# Designing a minibinder for a Paenibacillus CBS domain-containing protein

The target is a CBS domain-containing protein from Paenibacillus.

Target sequence: MDRREQELAMLASDIMVRRVIKVKETDTVETAIERFAAYRVSALPVVNERNEISGLISQRDVMQYIRNFDIKFWIFQTYMPLPVYIDEEAIGSKWQRLAGRNVMEIAARDVTTVPVDSNIEEVATLFCNRRVQKVIVERNGVLAGMISRGDIIRYLAECASAAH

Starting binder: SLTEEEQERQDQIGIDPIASQLNYFKAKAITDKAEKIAALEKVRDDAKDFARDLPAGEELVLNVAQYVQNAIDKVQ

A model of the two together, with the target as the first chain:
Amino acid sequence: MDRREQELAMLASDIMVRRVIKVKETDTVETAIERFAAYRVSALPVVNERNEISGLISQRDVMQYIRNFDIKFWIFQTYMPLPVYIDEEAIGSKWQRLAGRNVMEIAARDVTTVPVDSNIEEVATLFCNRRVQKVIVERNGVLAGMISRGDIIRYLAECASAAH
Amino acid sequence: SLTEEEQERQDQIGIDPIASQLNYFKAKAITDKAEKIAALEKVRDDAKDFARDLPAGEELVLNVAQYVQNAIDKVQ
Repeated sequence: MDRREQELAMLASDIMVRRVIKVKETDTVETAIERFAAYRVSALPVVNERNEISGLISQRDVMQYIRNFDIKFWIFQTYMPLPVYIDEEAIGSKWQRLAGRNVMEIAARDVTTVPVDSNIEEVATLFCNRRVQKVIVERNGVLAGMISRGDIIRYLAECASAAH
Repeated sequence: SLTEEEQERQDQIGIDPIASQLNYFKAKAITDKAEKIAALEKVRDDAKDFARDLPAGEELVLNVAQYVQNAIDKVQ
């Protein structure tokens, strides 16, 4: 096996998570919140109708968005007295407006991506930047998968075990 | 400072109350009585599950679960 074949032996497509929970450009912040809660994922790629990558939303992006509206989460505050006098119609109306906004209002547009045929060393190099938590894998702009720092570490650990 | 895994867990702790409150108001907007009750029961039960991760989890569970239960009782 020559050096070039060895350099291509392990690719981004070989280690990526293929079933990526995502949202569409046309989805609301409500949809993003529901998927974060339901699927326990740390980030949601945003895609268009052709499944091309448009952005990335993290759970922290959602929390910062909520904080910017200064909406109180009284229902989970430990200091709420009982009985509680709540104007639920007013609070519910604020939530409806906030949650009905488009995901592109909070999505990061500068997304770290690699092609499916990138070798593992190229992917690992991107994680040298400690700000990079997820790398999105693409084929001609179309979402193909996602790689986390933990995926790289787990893959390397599995390779070490198999060599024994 | 926090590891990547610790940071992700902290972020999830923040998202669960947000989702719970959103789901509460969605449930309150349901017109079908049986569907509304089922949705409110899910909000109550989900709140009990995530509260175990909060510092004041037992007190929070009582407050949230009881508030949602009162809403269920009003529908019935």

All structures and outcomes here are computed rather than measured, and real binding may differ.

## Helix 1 and the neighbouring helices

Problem: What do the swaps P17F and S20E do in the binder's first helix?

Solution: They are predicted to improve binding. P17 and S20 both lie against target F76. In the mutant's shifted pose, F17 meets target F73 and E20 has no lasting contact. Replacing proline may steady the helix and add aromatic packing, though neither swap is tested alone. Both are kept.

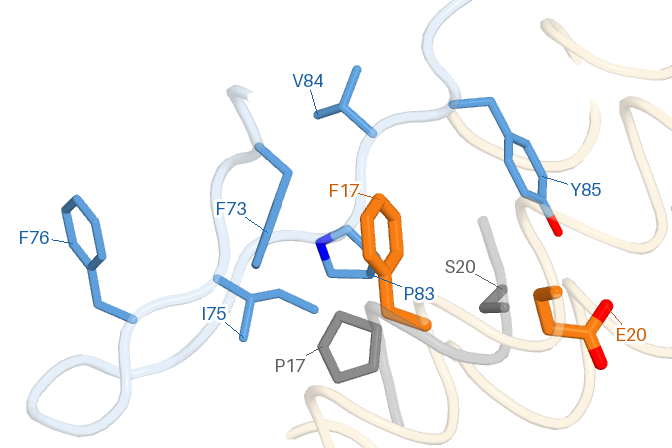
P17F and S20E near target F73, I75 and F76, with old side chains gray, new ones orange and target residues blue. Dashes in these pictures mark polar contacts in a single prediction; the description keeps to bonds found in a majority of the models.

Problem: What about R52K in binder helix 2 with L60F in helix 3?

Solution: The mutant scores about level with the best design so far and is set aside. Position 52 stays off the target either way. L60 only grazes target P83, whereas F60 rests on P81, to no evident benefit.

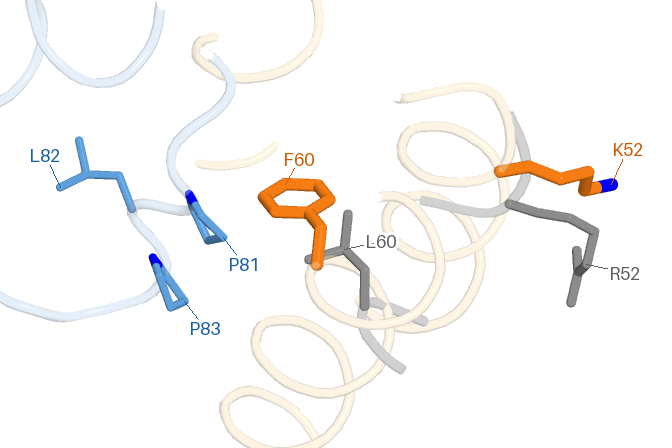
L60F and R52K, with target P81, L82 and P83.

Problem: How does V61F in binder helix 3 fare?

Solution: It is superior by the score and is carried forward. Neither side chain holds a contact with the target, so the effect is presumably indirect. The pose shifts, binder I18 reaches target W74, and binder Q12 loses a hydrogen bond to the backbone of target F36.

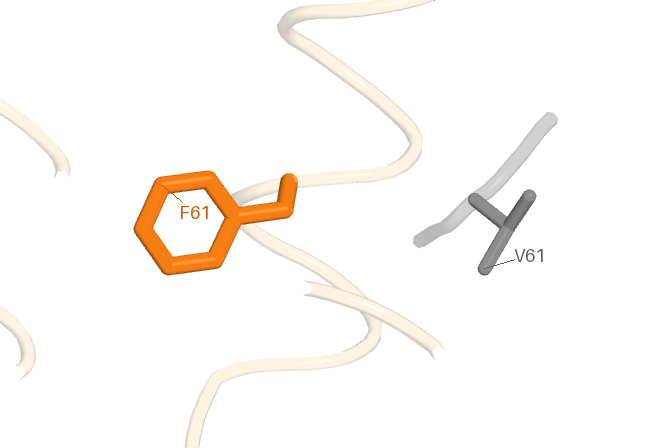
V61F, with the old binder laid onto the new pose and no target residue close enough to draw.

## Charged and nonpolar contacts along the interface

Problem: What follows from D11L in binder helix 1 and V64A in helix 3?

Solution: The predicted effect is negative. L11 lies against target Q59, R60 and M63 but cannot make the salt bridge that D11 forms with R60. The smaller A64 trades target F76 for Y85 as the pose moves. Binder E4 also loses its bridge to target R60, so poorer charge pairing may contribute.

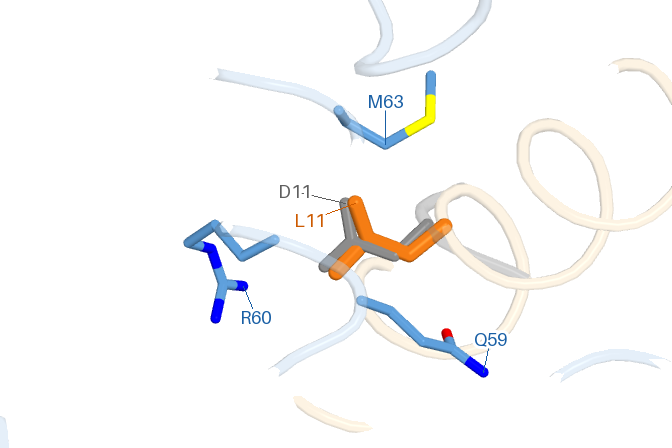
D11L beside target Q59, R60 and M63.

Problem: How does the binder respond to D11E?

Solution: This swap is predicted to impair binding. E11 still pairs with target R60, but binder Q7 leaves that arginine and binder I18 leaves target W74. Charge alone seems insufficient, and aspartate's shorter reach may fit better.

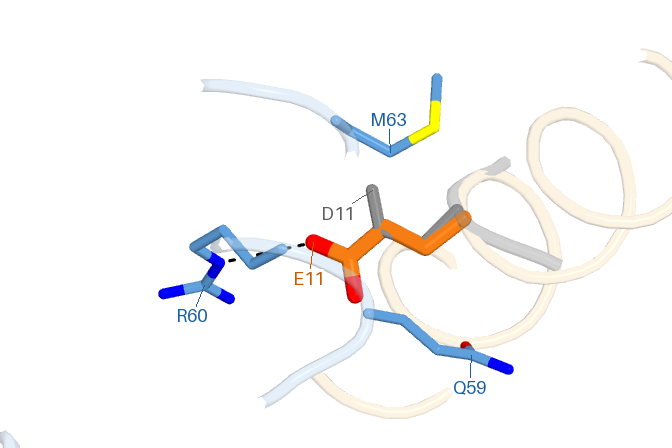
D11E with target Q59, R60 and M63.

Problem: What happens with D16N and I18V, both in binder helix 1?

Solution: Predicted binding is essentially unchanged, and neither is kept. N16 exchanges the salt bridge to target R40 for contact with A37. The shorter V18 retains target I33, M63, I66 and W95 but misses W74. Binder Q12 regains its bond to the target F36 backbone, perhaps offsetting these losses.

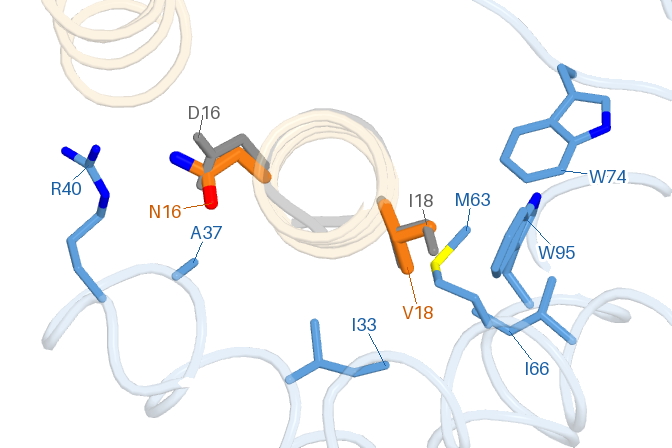
I18V and D16N among target I33, A37, R40, M63, I66, W74 and W95.

Problem: What does F25I do farther along binder helix 1?

Solution: The score hardly moves, so F25 stays. Its ring touches target I75, E88, I91, G92 and W95, while I25 meets only G92 and Q96. Binder Y24 and Y67 lose their hydrogen bonds to target E88, but a new one from binder Q21 to target W95 may compensate.

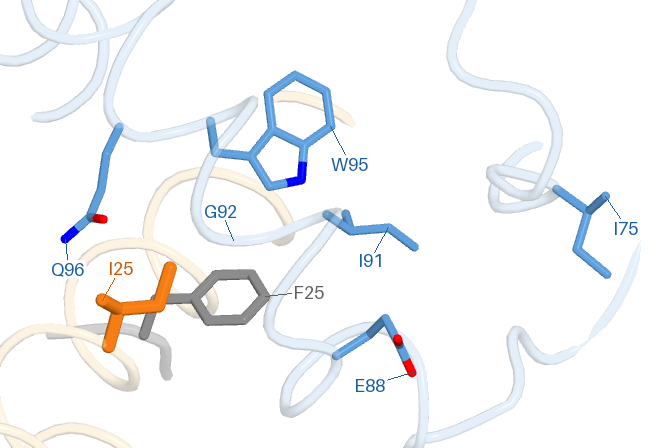
F25I near target E88, I91, G92, W95 and Q96.

Problem: What is the effect of E20D in binder helix 1?

Solution: The predicted effect is neutral, and E20 remains. It merely brushes target F76, and the shorter D20 makes no stable contact, so little seems to depend on which acid sits here.

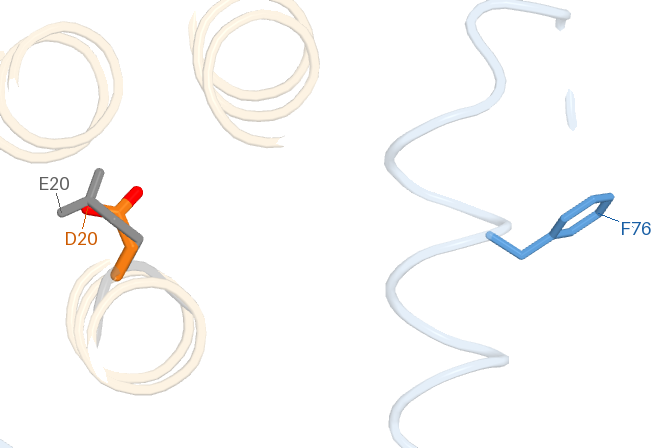
E20D beside target F76.

## Around target R40

Problem: What comes of D53Q in binder helix 2?

Solution: It is predicted to improve binding and joins the best design so far. D53 has no persistent partner, whereas Q53 hydrogen-bonds to target R40, plausibly thanks to its longer side chain. Binder Y67 also gains contact with target P83.

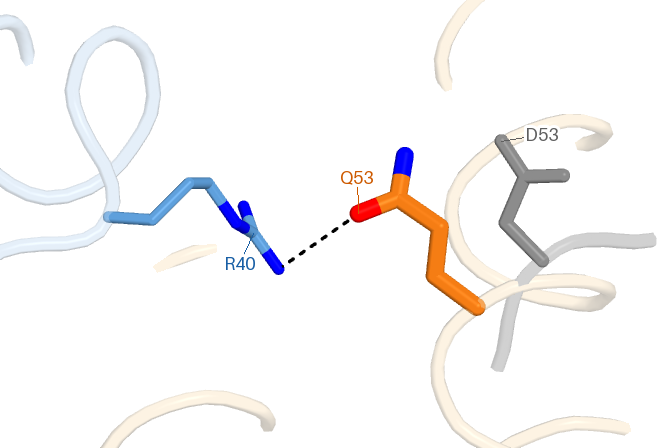
D53Q with target R40.

Problem: How does D16N fare alone, with binder Q53 now present?

Solution: The mutant is inferior by the score. N16 again touches target A37 instead of bridging to R40, and binder Q53 loses its bond to R40 too. D16 may hold the arginine where Q53 can reach it, which could explain why the earlier mutant with N16, lacking Q53, showed no cost.

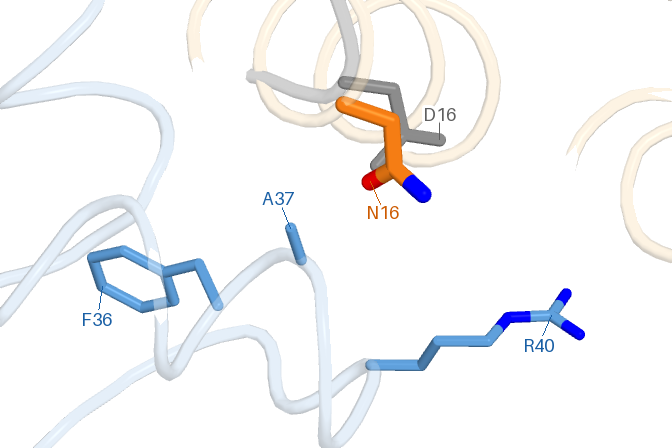
D16N near target F36, A37 and R40.

## Both ends of helix 1

Problem: What does the binder swap F25H bring?

Solution: Predicted binding stays about the same, and the swap is not adopted. The polar H25 gives up F25's contacts with target E88, I91 and W95, keeps G92, touches D87 and hydrogen-bonds to the I86 backbone. In the shifted pose, binder Q21 bonds to the target Y85 backbone, so polar contacts may replace lost packing.

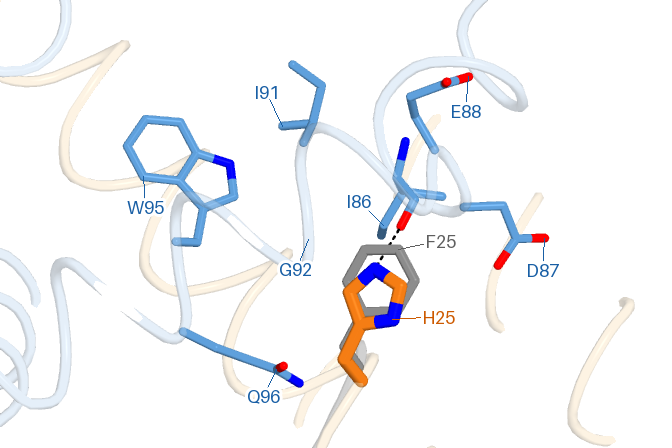
F25H with target I86, D87, E88, I91, G92 and W95.

Problem: What results from D11G and G14L in binder helix 1?

Solution: The predicted effect is strongly negative. G11 cannot bridge to target R60, and binder E4 loses its bridge as well. L14 presses on target M63, which G14 scarcely meets, while binder F17 leaves target Q77 and T78. Lost charge, a looser helix at position 11 or crowding at 14 could each contribute.

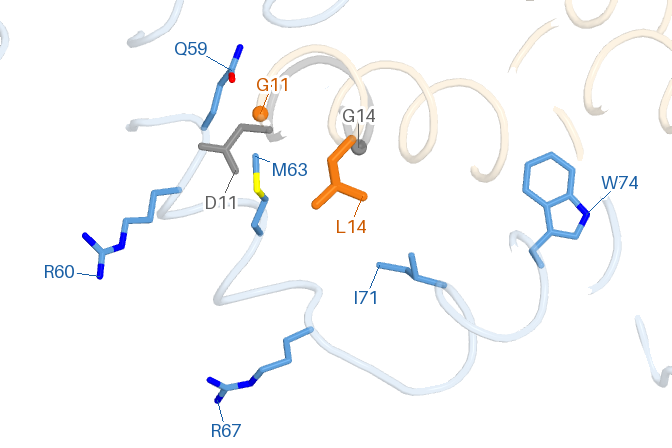
D11G and G14L near target Q59, R60, M63 and W74.

Problem: How do D11S and the binder loop swap L54F perform together?

Solution: They are predicted to impair binding. S11 hydrogen-bonds to target Q59, and F54 lies against target R40, which L54 hardly reaches. However, the pose shifts and the bridges from binder positions 4 and 11 to target R60 vanish, possibly outweighing these gains.

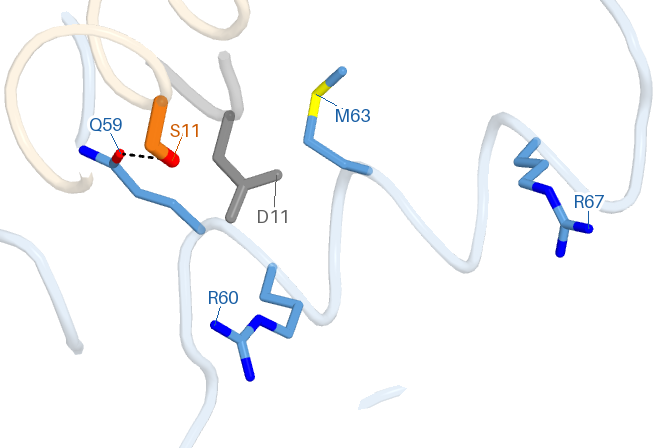
D11S beside target Q59, R60, M63 and R67.

Problem: What does F25K do to the binder?

Solution: By the score, it is inferior. K25 forms a salt bridge with target E89 and keeps G92, but abandons the ring's contacts with E88, I91 and W95. Isoleucine and histidine shed those without penalty, so the cost may lie in lysine's charge or in distant losses, such as binder Q12's backbone bond to target Q59.

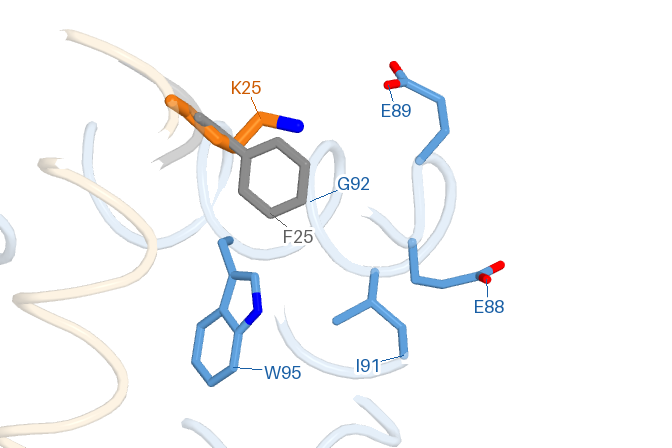
F25K with target E88, E89, I91, G92 and W95.

Problem: What about E4S in binder helix 1 with F50L in helix 2?

Solution: The predicted effect is negative. S4 only skims target Q133 in place of E4's bridge to R60, and L50 loses F50's faint touch on target R40. The pose also moves. The missing bridge is a plausible cause, though the swaps are not separated.

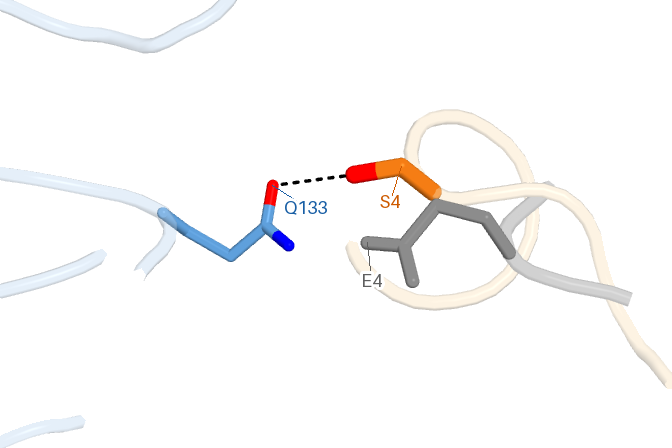
E4S near target Q133, with the old binder laid onto the new pose.

Problem: How does the binder fare with F17I and F25Y?

Solution: This mutant is inferior by the score. F17 nestles against target W74, Q77, T78 and W95, whereas I17 meets only F76 in a shifted pose. Y25 preserves F25's partners, which suggests, without proving, that losing the ring at 17 matters more.

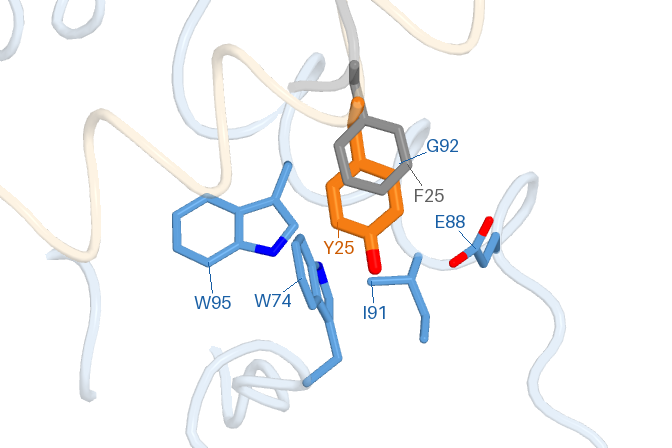
F25Y among target W74, E88, I91, G92 and W95.

## What this target wants from a binder

The best design overall carries P17F, S20E, V61F and D53Q. It is far superior to the start by the score, with a confidently predicted interface.

Final binder: SLTEEEQERQDQIGIDFIAEQLNYFKAKAITDKAEKIAALEKVRDDAKDFARQLPAGEELFLNVAQYVQNAIDKVQ

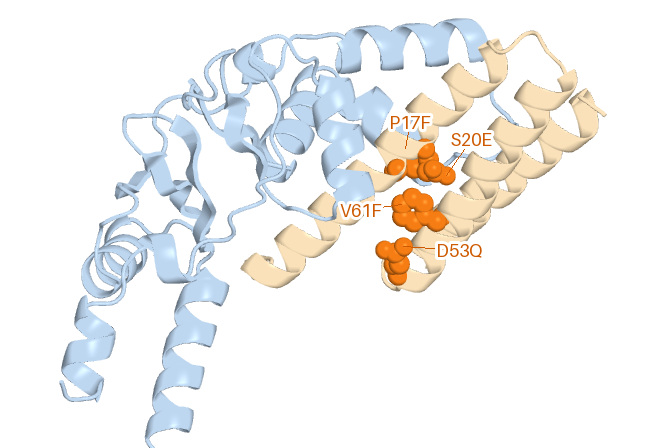
The final complex, with the target pale blue, the binder pale orange and changed side chains as orange spheres.

The predictions favor a first helix with a nonpolar face. Binder I15, F17, I18 and L22 together cover target I33, M63, I66, W74 and W95, with an aromatic ring apparently preferred at 17. Binder F25 extends this face, although isoleucine or histidine serves about as well. Binder F61 seems to help indirectly.

Around this face, the favored design pairs binder E4 and D11 with target R60, and binder D16 and Q53 with target R40. Binder K26 bridges to target E30 and E34, and binder Y24, K28 and Y67 engage target E88, though none of these four is varied.

The predictions argue against lysine at binder position 25, asparagine at 16 alongside Q53, and replacing D11, even with glutamate. They favor preserving the contacts with both target arginines over adding packing at their expense.